Side-chain swaps in a nanobody against coenzyme PQQ synthesis protein D

The target is coenzyme PQQ synthesis protein D from Desulfovibrionaceae, possibly a single domain of the full protein.

Target sequence: MKLFKKKTKIAAPADRHAALAFVPVIPEGIRQSHETGGCVRLHYAAAPGRLAALVRGAAPVPRTLELDELGTAVWMLIDGRRPVSGIAQALAQRYKLHQSEAELSVSAFLRQLGRRGLIVLREP

The site spans a strand running from Arg63 to Leu67, the loop residue Asp68, and a helix carrying Phe109, Gln112, Leu113 and Arg116. Arg41 and Tyr44 contribute from another strand.

Starting nanobody: QVQLQESGGGLVQAGGSLRLSCAASGSSSGGYIYTWYRQAPGKQREWVATMEEGFGREYASSVEGRFTLSRDNAKNTVYLQMNSLKPEDTAVYYCNLERNGRDYWGQGTQVTVSS

Co-folded model of the target and the binder:
């Protein structure tokens, strides 16, 4: 077991499984609103997308992220107490998914939020 | 292989509306990220809006509330609805599709907003 950790430089599968126990938390200062129809909008500032090299001298700019229906459902389950696995369980039950499918989808979504600074993951 | 065709640009008076289309042709499945950029003469290319499957839609503050992204999955087409247009929105608008680690670009469509 421990020798496997020393020899593994591939982070994705082990990091994803280890992250299932972490608790996502919404940082202070994230302003949110709901559009007609119930989807969440998040207002924040970030550097221009992944093509930031094409926008030289870019400071963080204000932007609005409108989550889709699935993203809104995940967002509303982020309570600062529930681990990623618990969010995935709730989603799997609601959408009748296998737990592993829900875990992959939730983990991918939370990673996109984390890259934007819209959540942090806290150790249990 | 994917090819992108933008359309819907043109000349419009300030306050008017246009809808840009970005149609993807060729075999395409799985996740997608569509991004609109614009470039006015003499200026650097500017990010406008991004639509990412399974996540959401994101807008620059300069267009938030005026521009709306949508997608027709059956036609494999993304739309940028542009309302309350201003002369400052005058630019060539480019569609980018990222899929499976590859970027595909359209050739651009001109939007001109007269005062």
């Amino acid at each position: 077991m421990k020798l496997f950790k020393k020899k593994t430089k591939i982070a994705a599968p082990a990091d994803r499984h280890a992250a299932l126990a972490f608790v996502p938390v919404i940082p202070e200062g994230i302003r949110q609103s709901h559009e007609t129809g119930g989807c969440v909008r998040l207002h924040y500032a970030a550097a221009p997308g992944r093509l930031a090299a094409l926008v030289r001298g870019a400071a963080p700019v204000p932007r609005t992220l409108e989550l889709d229906e699935l993203g809104t459902a995940v967002w509303m389950l982020i309570d600062g107490r529930r681990p990623v696995s618990g969010i995935a369980q709730a989603l799997a039950q609601r959408y009748k998914l296998h737990q592993s499918e829900a875990e992959l989808s939730v983990s991918a979504f939370l990673r996109q939020l984390g890259r934007r600074g819209l959540i942090v993951l806290r150790e249990p | 292989q994917v090819q992108l065709q933008e359309s819907g640009g043109g000349l419009v008076q300030a306050g008017g509306s246009l809808r840009l289309s970005c149609a993807a042709s060729g075999s395409s499945s799985g996740g997608y990220i569509y991004t609109w950029y614009r470039q006015a003469p003499g200026k650097q290319r500017e990010w406008v809006a991004t639509m990412e499957e399974g996540f959401g839609r994101e807008y620059a503050s300069s267009v938030e509330g005026r521009f709306t992204l949508s997608r027709d999955n059956a036609k494999n087409t993304v739309y940028l609805q542009m309302n309350s247009l201003k002369p400052e929105d005058t630019a060539v608008y480019y569609c980018n599709l990222e899929r499976n680690g590859r970027d595909y670009w359209g050739q651009g469509t001109q939007v001109t907003v007269s005062s």

Numbering is sequential along each chain and follows no antibody scheme. All structures and binding effects here are computed, and nothing has been measured. Each round tests one swap in the nanobody against the best design so far, which I call the reference.

Round 1 is R57K, in CDR2, and the calculation is indifferent to it. The nanobody's Arg57 has a backbone hydrogen bond and a salt bridge with the target's Glu66. Lysine keeps the backbone bond but loses the bridge, and Tyr59 also leaves Glu66, while the nanobody's Asp103 pairs with target Arg50. Either the original bridge is worth little or the new one compensates. Arg57 stays.

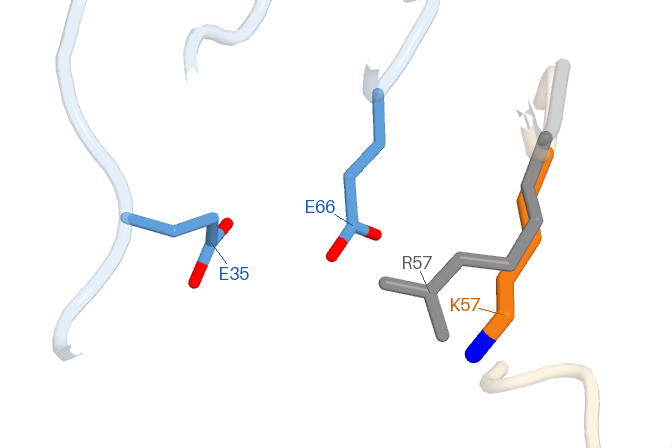
R57K near target Glu35 and Glu66, with the old side chain in gray, the new one in orange and target residues in blue. Dashes in these pictures mark polar contacts in a single prediction; the description keeps to bonds found in a majority of the models.

Round 2, G56E in CDR2, is expected to hurt badly. The nanobody's Gly56 lies lightly against target residues Leu65 through Asp68, and with glutamate there the complex cannot be modelled reliably. Crowding is a plausible cause, perhaps worsened by putting an acid near the target's Glu66 and Asp68.

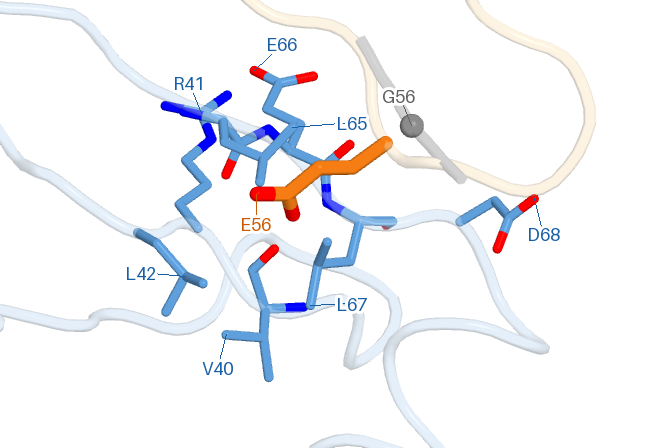
G56E laid onto the earlier design's pose, with target Arg41 and Leu65 through Asp68.

Round 3 tries F55Y, also in CDR2, and the calculation strongly disfavors it. The nanobody's Phe55 nestles among the target's Leu65, Phe109, Gln112, Leu113 and Arg116, with its backbone hydrogen-bonded to Asp68. Tyrosine yields no dependable binding geometry. This largely greasy pocket may lack room for the added hydroxyl.

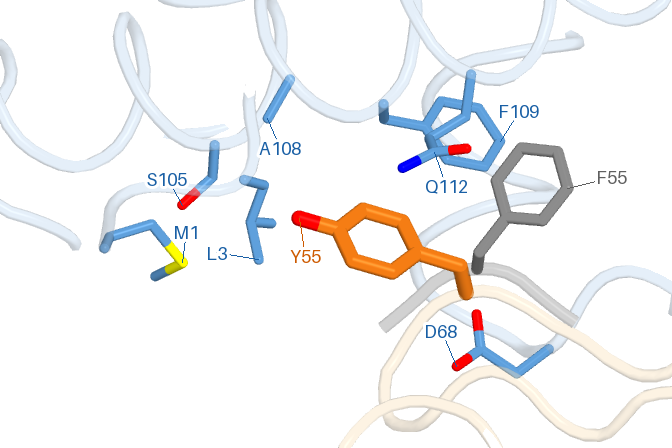
F55Y with target Asp68, Ala108, Phe109 and Gln112.

Round 4 is G54L, one step back along the loop, and it is expected to hurt a great deal. The nanobody's Gly54 only grazes target Asp68 and Phe109, and the leucine variant has no trustworthy placement. Glycine can adopt backbone angles that other residues resist, which may matter in this turn.

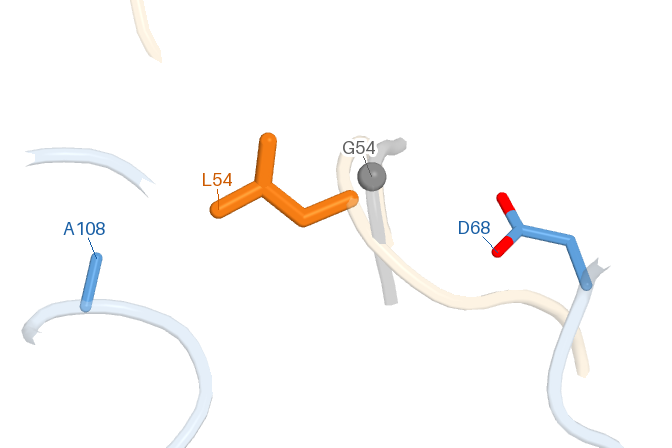
G54L beside target Asp68 and Ala108.

Round 5 moves to CDR3 with E98Q, which is expected to make little difference. The nanobody's Glu98 rests against the target's Arg50 and forms a salt bridge with it, whereas neutral glutamine just brushes it. That charge pair appears dispensable. The starting design remains the reference.

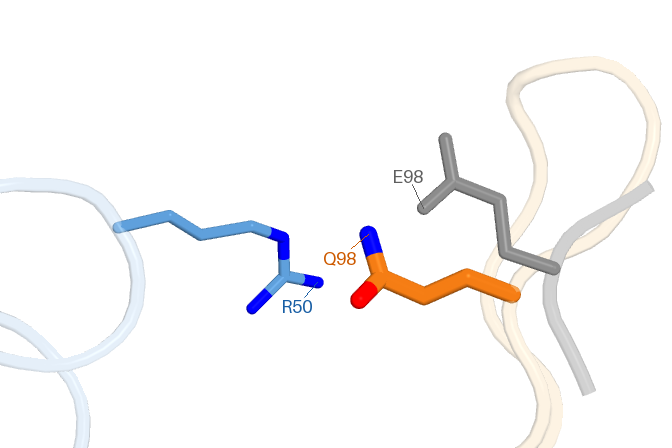
E98Q next to target Arg50.

In round 6, E58L in CDR2 is disfavored by the calculation. The nanobody's Glu58 hydrogen-bonds to target Tyr44, lies against Leu65, and forms salt bridges with Arg63 and Arg116. Leucine can supply none of the polar interactions, and its complex is too uncertain to read. This positively charged patch probably wants a carboxylate.

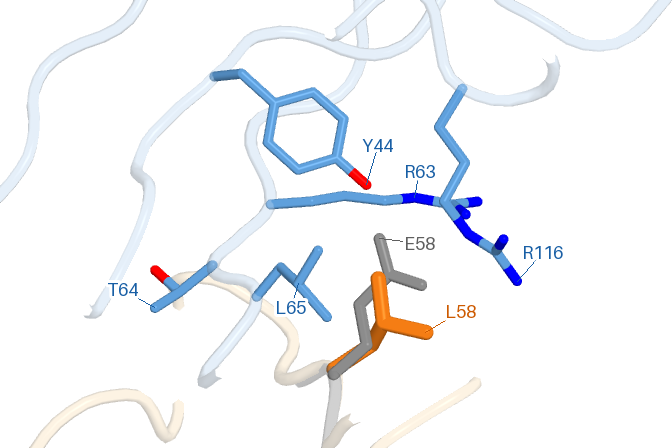
E58L among target Tyr44, Arg63, Leu65 and Arg116.

Round 7, F55V, is expected to help. Valine keeps the backbone bond to target Asp68 and the packing with Leu65 and Gln112, but gives up the ring's contacts with Phe109, Leu113 and Arg116. The nanobody's Glu52 also loses its hydrogen bond to target Gln112, and Tyr59 moves off Glu66. Those losses do not explain a gain, though a compact side chain may seat the loop more comfortably. This variant becomes the reference.

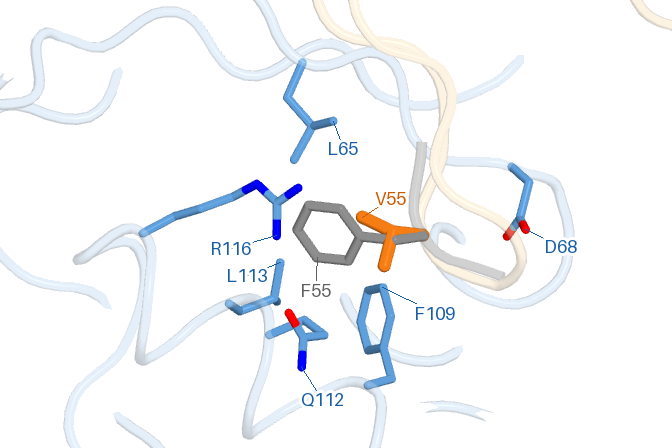
F55V with target Leu65, Asp68, Phe109, Gln112, Leu113 and Arg116.

Round 8 shortens a CDR2 side chain with E58D, and that is expected to hurt. Aspartate still reaches the target's Tyr44, Arg63, Arg116 and Leu65, losing only the close packing against Arg63. Since the charge is unchanged, I infer that glutamate's extra methylene lets it make these contacts with better geometry.

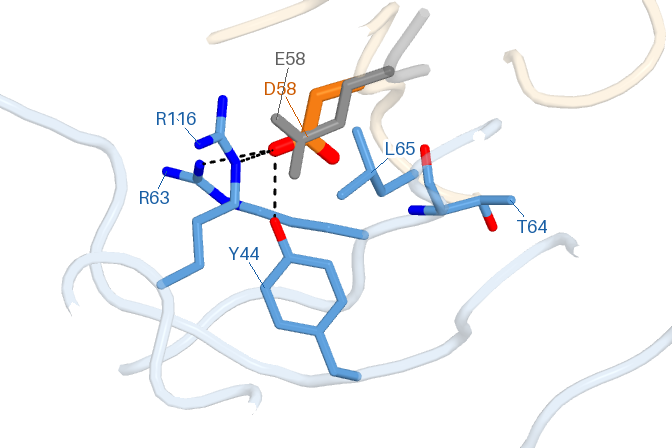
E58D facing target Tyr44, Arg63, Leu65 and Arg116.

Round 9 brings V55H, which is heavily disfavored. The nanobody's Val55 sits against target Leu65 and Gln112, while the histidine variant finds no convincing arrangement. As with tyrosine, a ring bearing polar atoms seems a poor match for this pocket.

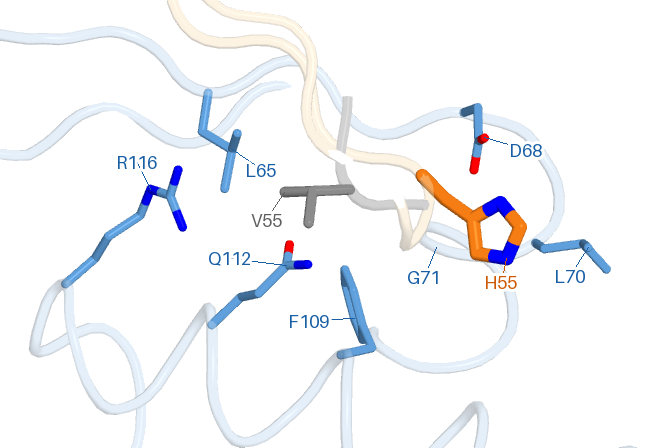
V55H with target Leu65, Asp68, Phe109 and Gln112.

Round 10 repeats G54L, now alongside Val55, and the calculation disfavors it. This time the complex can be interpreted. Leucine merely skims target Phe109, and although the nanobody's Tyr59 regains contact with Glu66, Val55 loses its backbone bond to Asp68. The side chain apparently disturbs the turn while adding little packing.

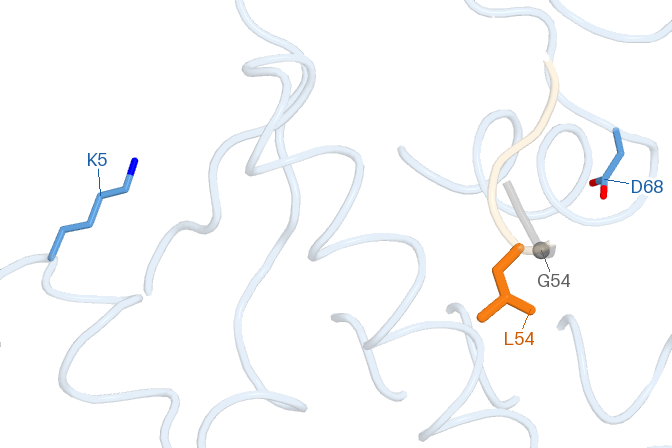
G54L near target Lys5 and Asp68.

Round 11 is E52I, in CDR2, a swap the calculation favors. In the reference, the nanobody's Glu52 forms salt bridges with target Arg115 and Arg116. Isoleucine instead lies against Gln112 and Arg116, and the nanobody settles into a different position. Its Val55 now reaches target Phe109, Glu58 presses against Arg116, and Tyr59 meets Glu66. Glutamine and arginine have hydrocarbon stems, and covering them may be worth more than exposed charge pairs. Ile52 joins Val55 in the reference.

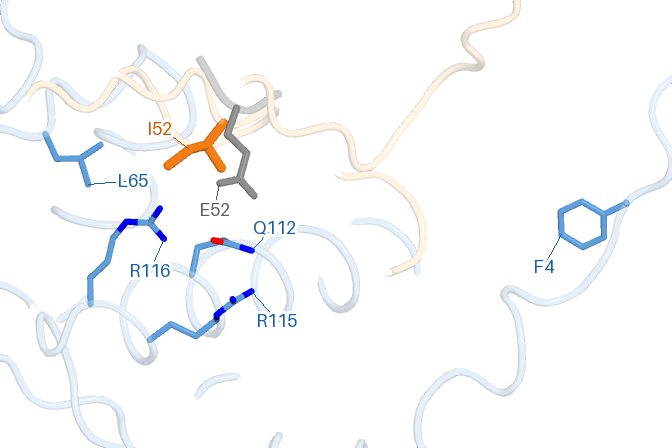
E52I with target Gln112, Arg115 and Arg116.

Round 12 returns to E58D on this background, where it is expected to hurt severely. The nanobody's Glu58 is bonded to target Tyr44, Arg63 and Arg116, and with aspartate no reliable complex emerges. Glutamate's reach may matter even more now that position 52 offers Arg116 no negative charge.

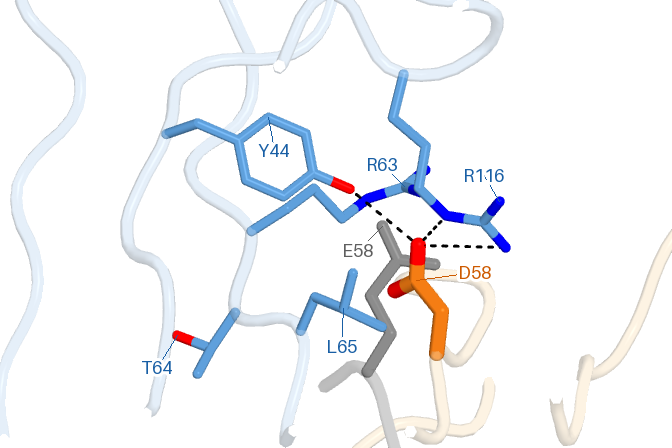
E58D with target Tyr44, Arg63, Thr64, Leu65 and Arg116.

Round 13, G56R, is strongly disfavored by the calculation. Where glycine hardly touched the target, arginine forms salt bridges with Glu35 and Glu66, bonds to the Glu66 backbone and leans on Asp68. But the nanobody is displaced. Its Ile33 picks up target Gln112 as Val55 loses it, and Arg57 loses its backbone bond and salt bridge to Glu66. With both charges faring poorly at 56, limited room is the likelier explanation.

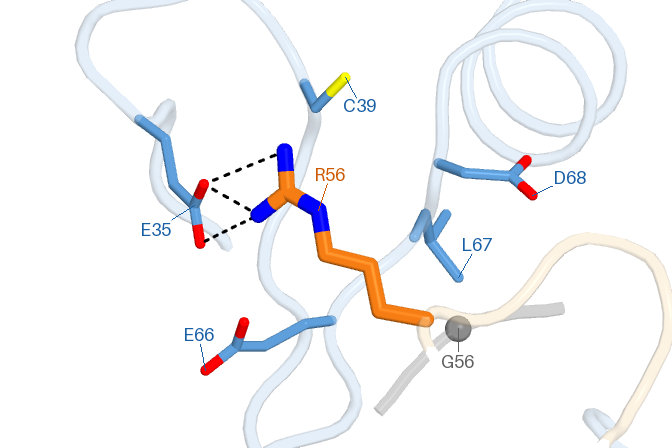
G56R with target Glu35, Glu66, Leu67 and Asp68.

Round 14 tests Y59L at the end of CDR2, and it is expected neither to help nor to hurt. The nanobody's Tyr59 has a backbone bond to target Thr64 and rests on Glu66, while leucine only grazes Thr64. The framework residues Ser61 and Glu64 also let go of target Pro62 and Thr64, respectively. This end of the interface seems to contribute little. Tyr59 is retained.

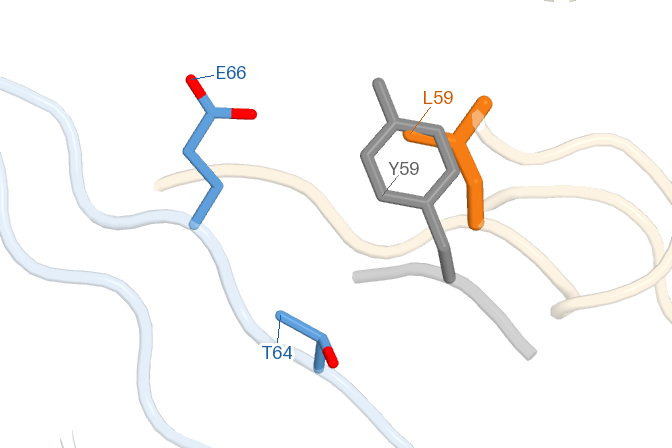
Y59L beside target Thr64 and Glu66.

Round 15 is R57V, and it is expected to help. Valine keeps the backbone bond to target Glu66 and replaces the salt bridge with nonpolar contact. The nanobody repositions, and the backbones of Gly54 and Val55 gain hydrogen bonds to target Asp68, while Tyr59 and Ser61 release Thr64 and Pro62. Beta-branched residues favor an extended backbone, so valine may steady the pairing with the target's strand. The reference now carries Ile52, Val55 and Val57.

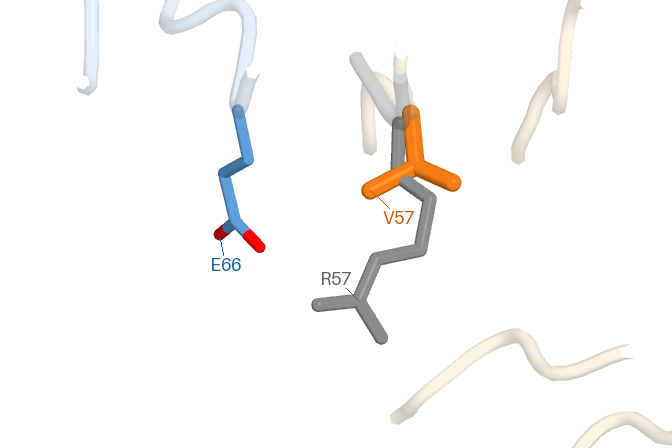
R57V against target Glu66.

In round 16, V57K is disfavored by a wide margin. Lysine keeps the backbone bond to target Glu66 but loses valine's packing, and the newly gained Asp68 bonds disappear as the nanobody moves. Its Tyr59 and Glu64 return to target Thr64, and Glu98 pairs with Arg115, evidently without making up the loss. Lysine matched arginine in round 1, so both long basic residues appear to lack what valine provides.

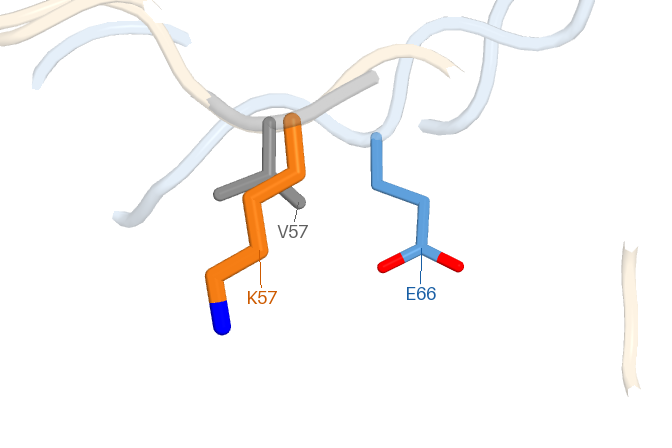
V57K against target Glu66.

Round 17 adds a single carbon with V55I, and it is expected to hurt substantially. Isoleucine keeps its own bonds to target Asp68 and its contacts with Phe109 and Gln112, but loses Leu65, and the nanobody's Gly54 no longer bonds to Asp68. These are modest changes for so large an effect. Since phenylalanine was accommodated earlier, shape and loop seating probably matter more than volume alone.

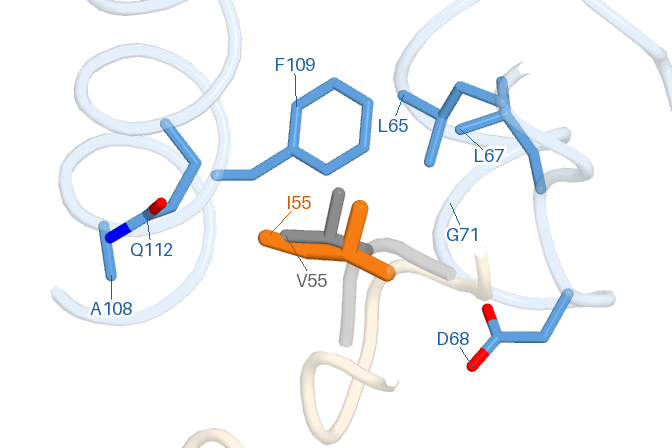
V55I among target Leu65, Asp68, Phe109 and Gln112.

Round 18 is E98R, in CDR3, and the calculation sharply disfavors it. By now the nanobody's Glu98 has no consistent partner. Arginine hydrogen-bonds to the backbone of target Thr36 and touches Gly37 and Cys39, but the binding orientation changes and Val57 loses its packing against Glu66. Glutamine was harmless earlier, so the likely problem is arginine drawing the nanobody away from a better fit.

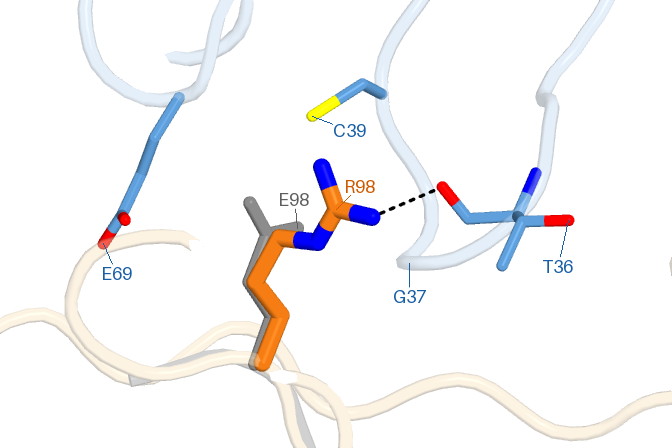
E98R with the old binder laid onto the new pose, showing target Thr36, Gly37, Cys39 and Glu69.

The best design overall is the one from round 15, combining F55V, E52I and R57V. It is predicted to bind far better than the starting nanobody, and its interface is modelled with confidence.

Final sequence: QVQLQESGGGLVQAGGSLRLSCAASGSSSGGYIYTWYRQAPGKQREWVATMIEGVGVEYASSVEGRFTLSRDNAKNTVYLQMNSLKPEDTAVYYCNLERNGRDYWGQGTQVTVSS

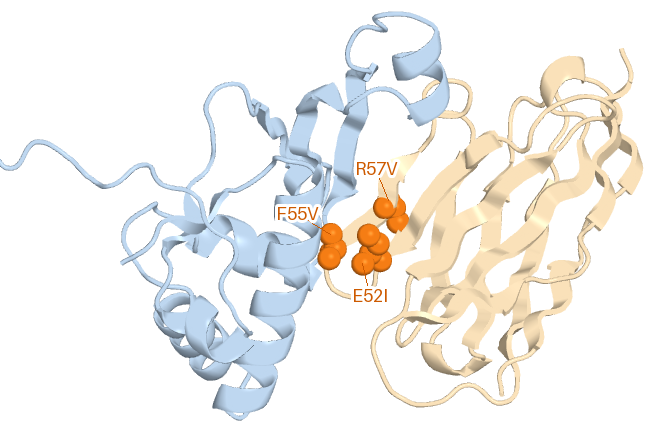
The final complex, with the target in pale blue, the nanobody in pale orange and the side chains that differ from the start as orange spheres.

For this target, the predictions favor an interface carried by CDR2, with its backbone hydrogen-bonded to the target's Glu66 and Asp68 and compact nonpolar side chains around it. That means isoleucine at 52 against target Gln112, valine at 55 among Leu65, Phe109 and Gln112, and valine at 57 against Glu66. Position 58 is best left as glutamate, with the length and charge to reach target Tyr44 and Arg116, and positions 54 and 56 as glycine. Framework Trp47 and Glu64 add contacts with target Arg63 and Arg41, though neither was varied. Leucine at 59 and glutamine at 98 were tolerated when tried.

The calculation argues against bulk at either glycine, polar rings or even isoleucine at 55, long basic residues at 57, aspartate or leucine at 58, and arginine at 98. New salt bridges are not expected to pay when they unseat the CDR2 backbone.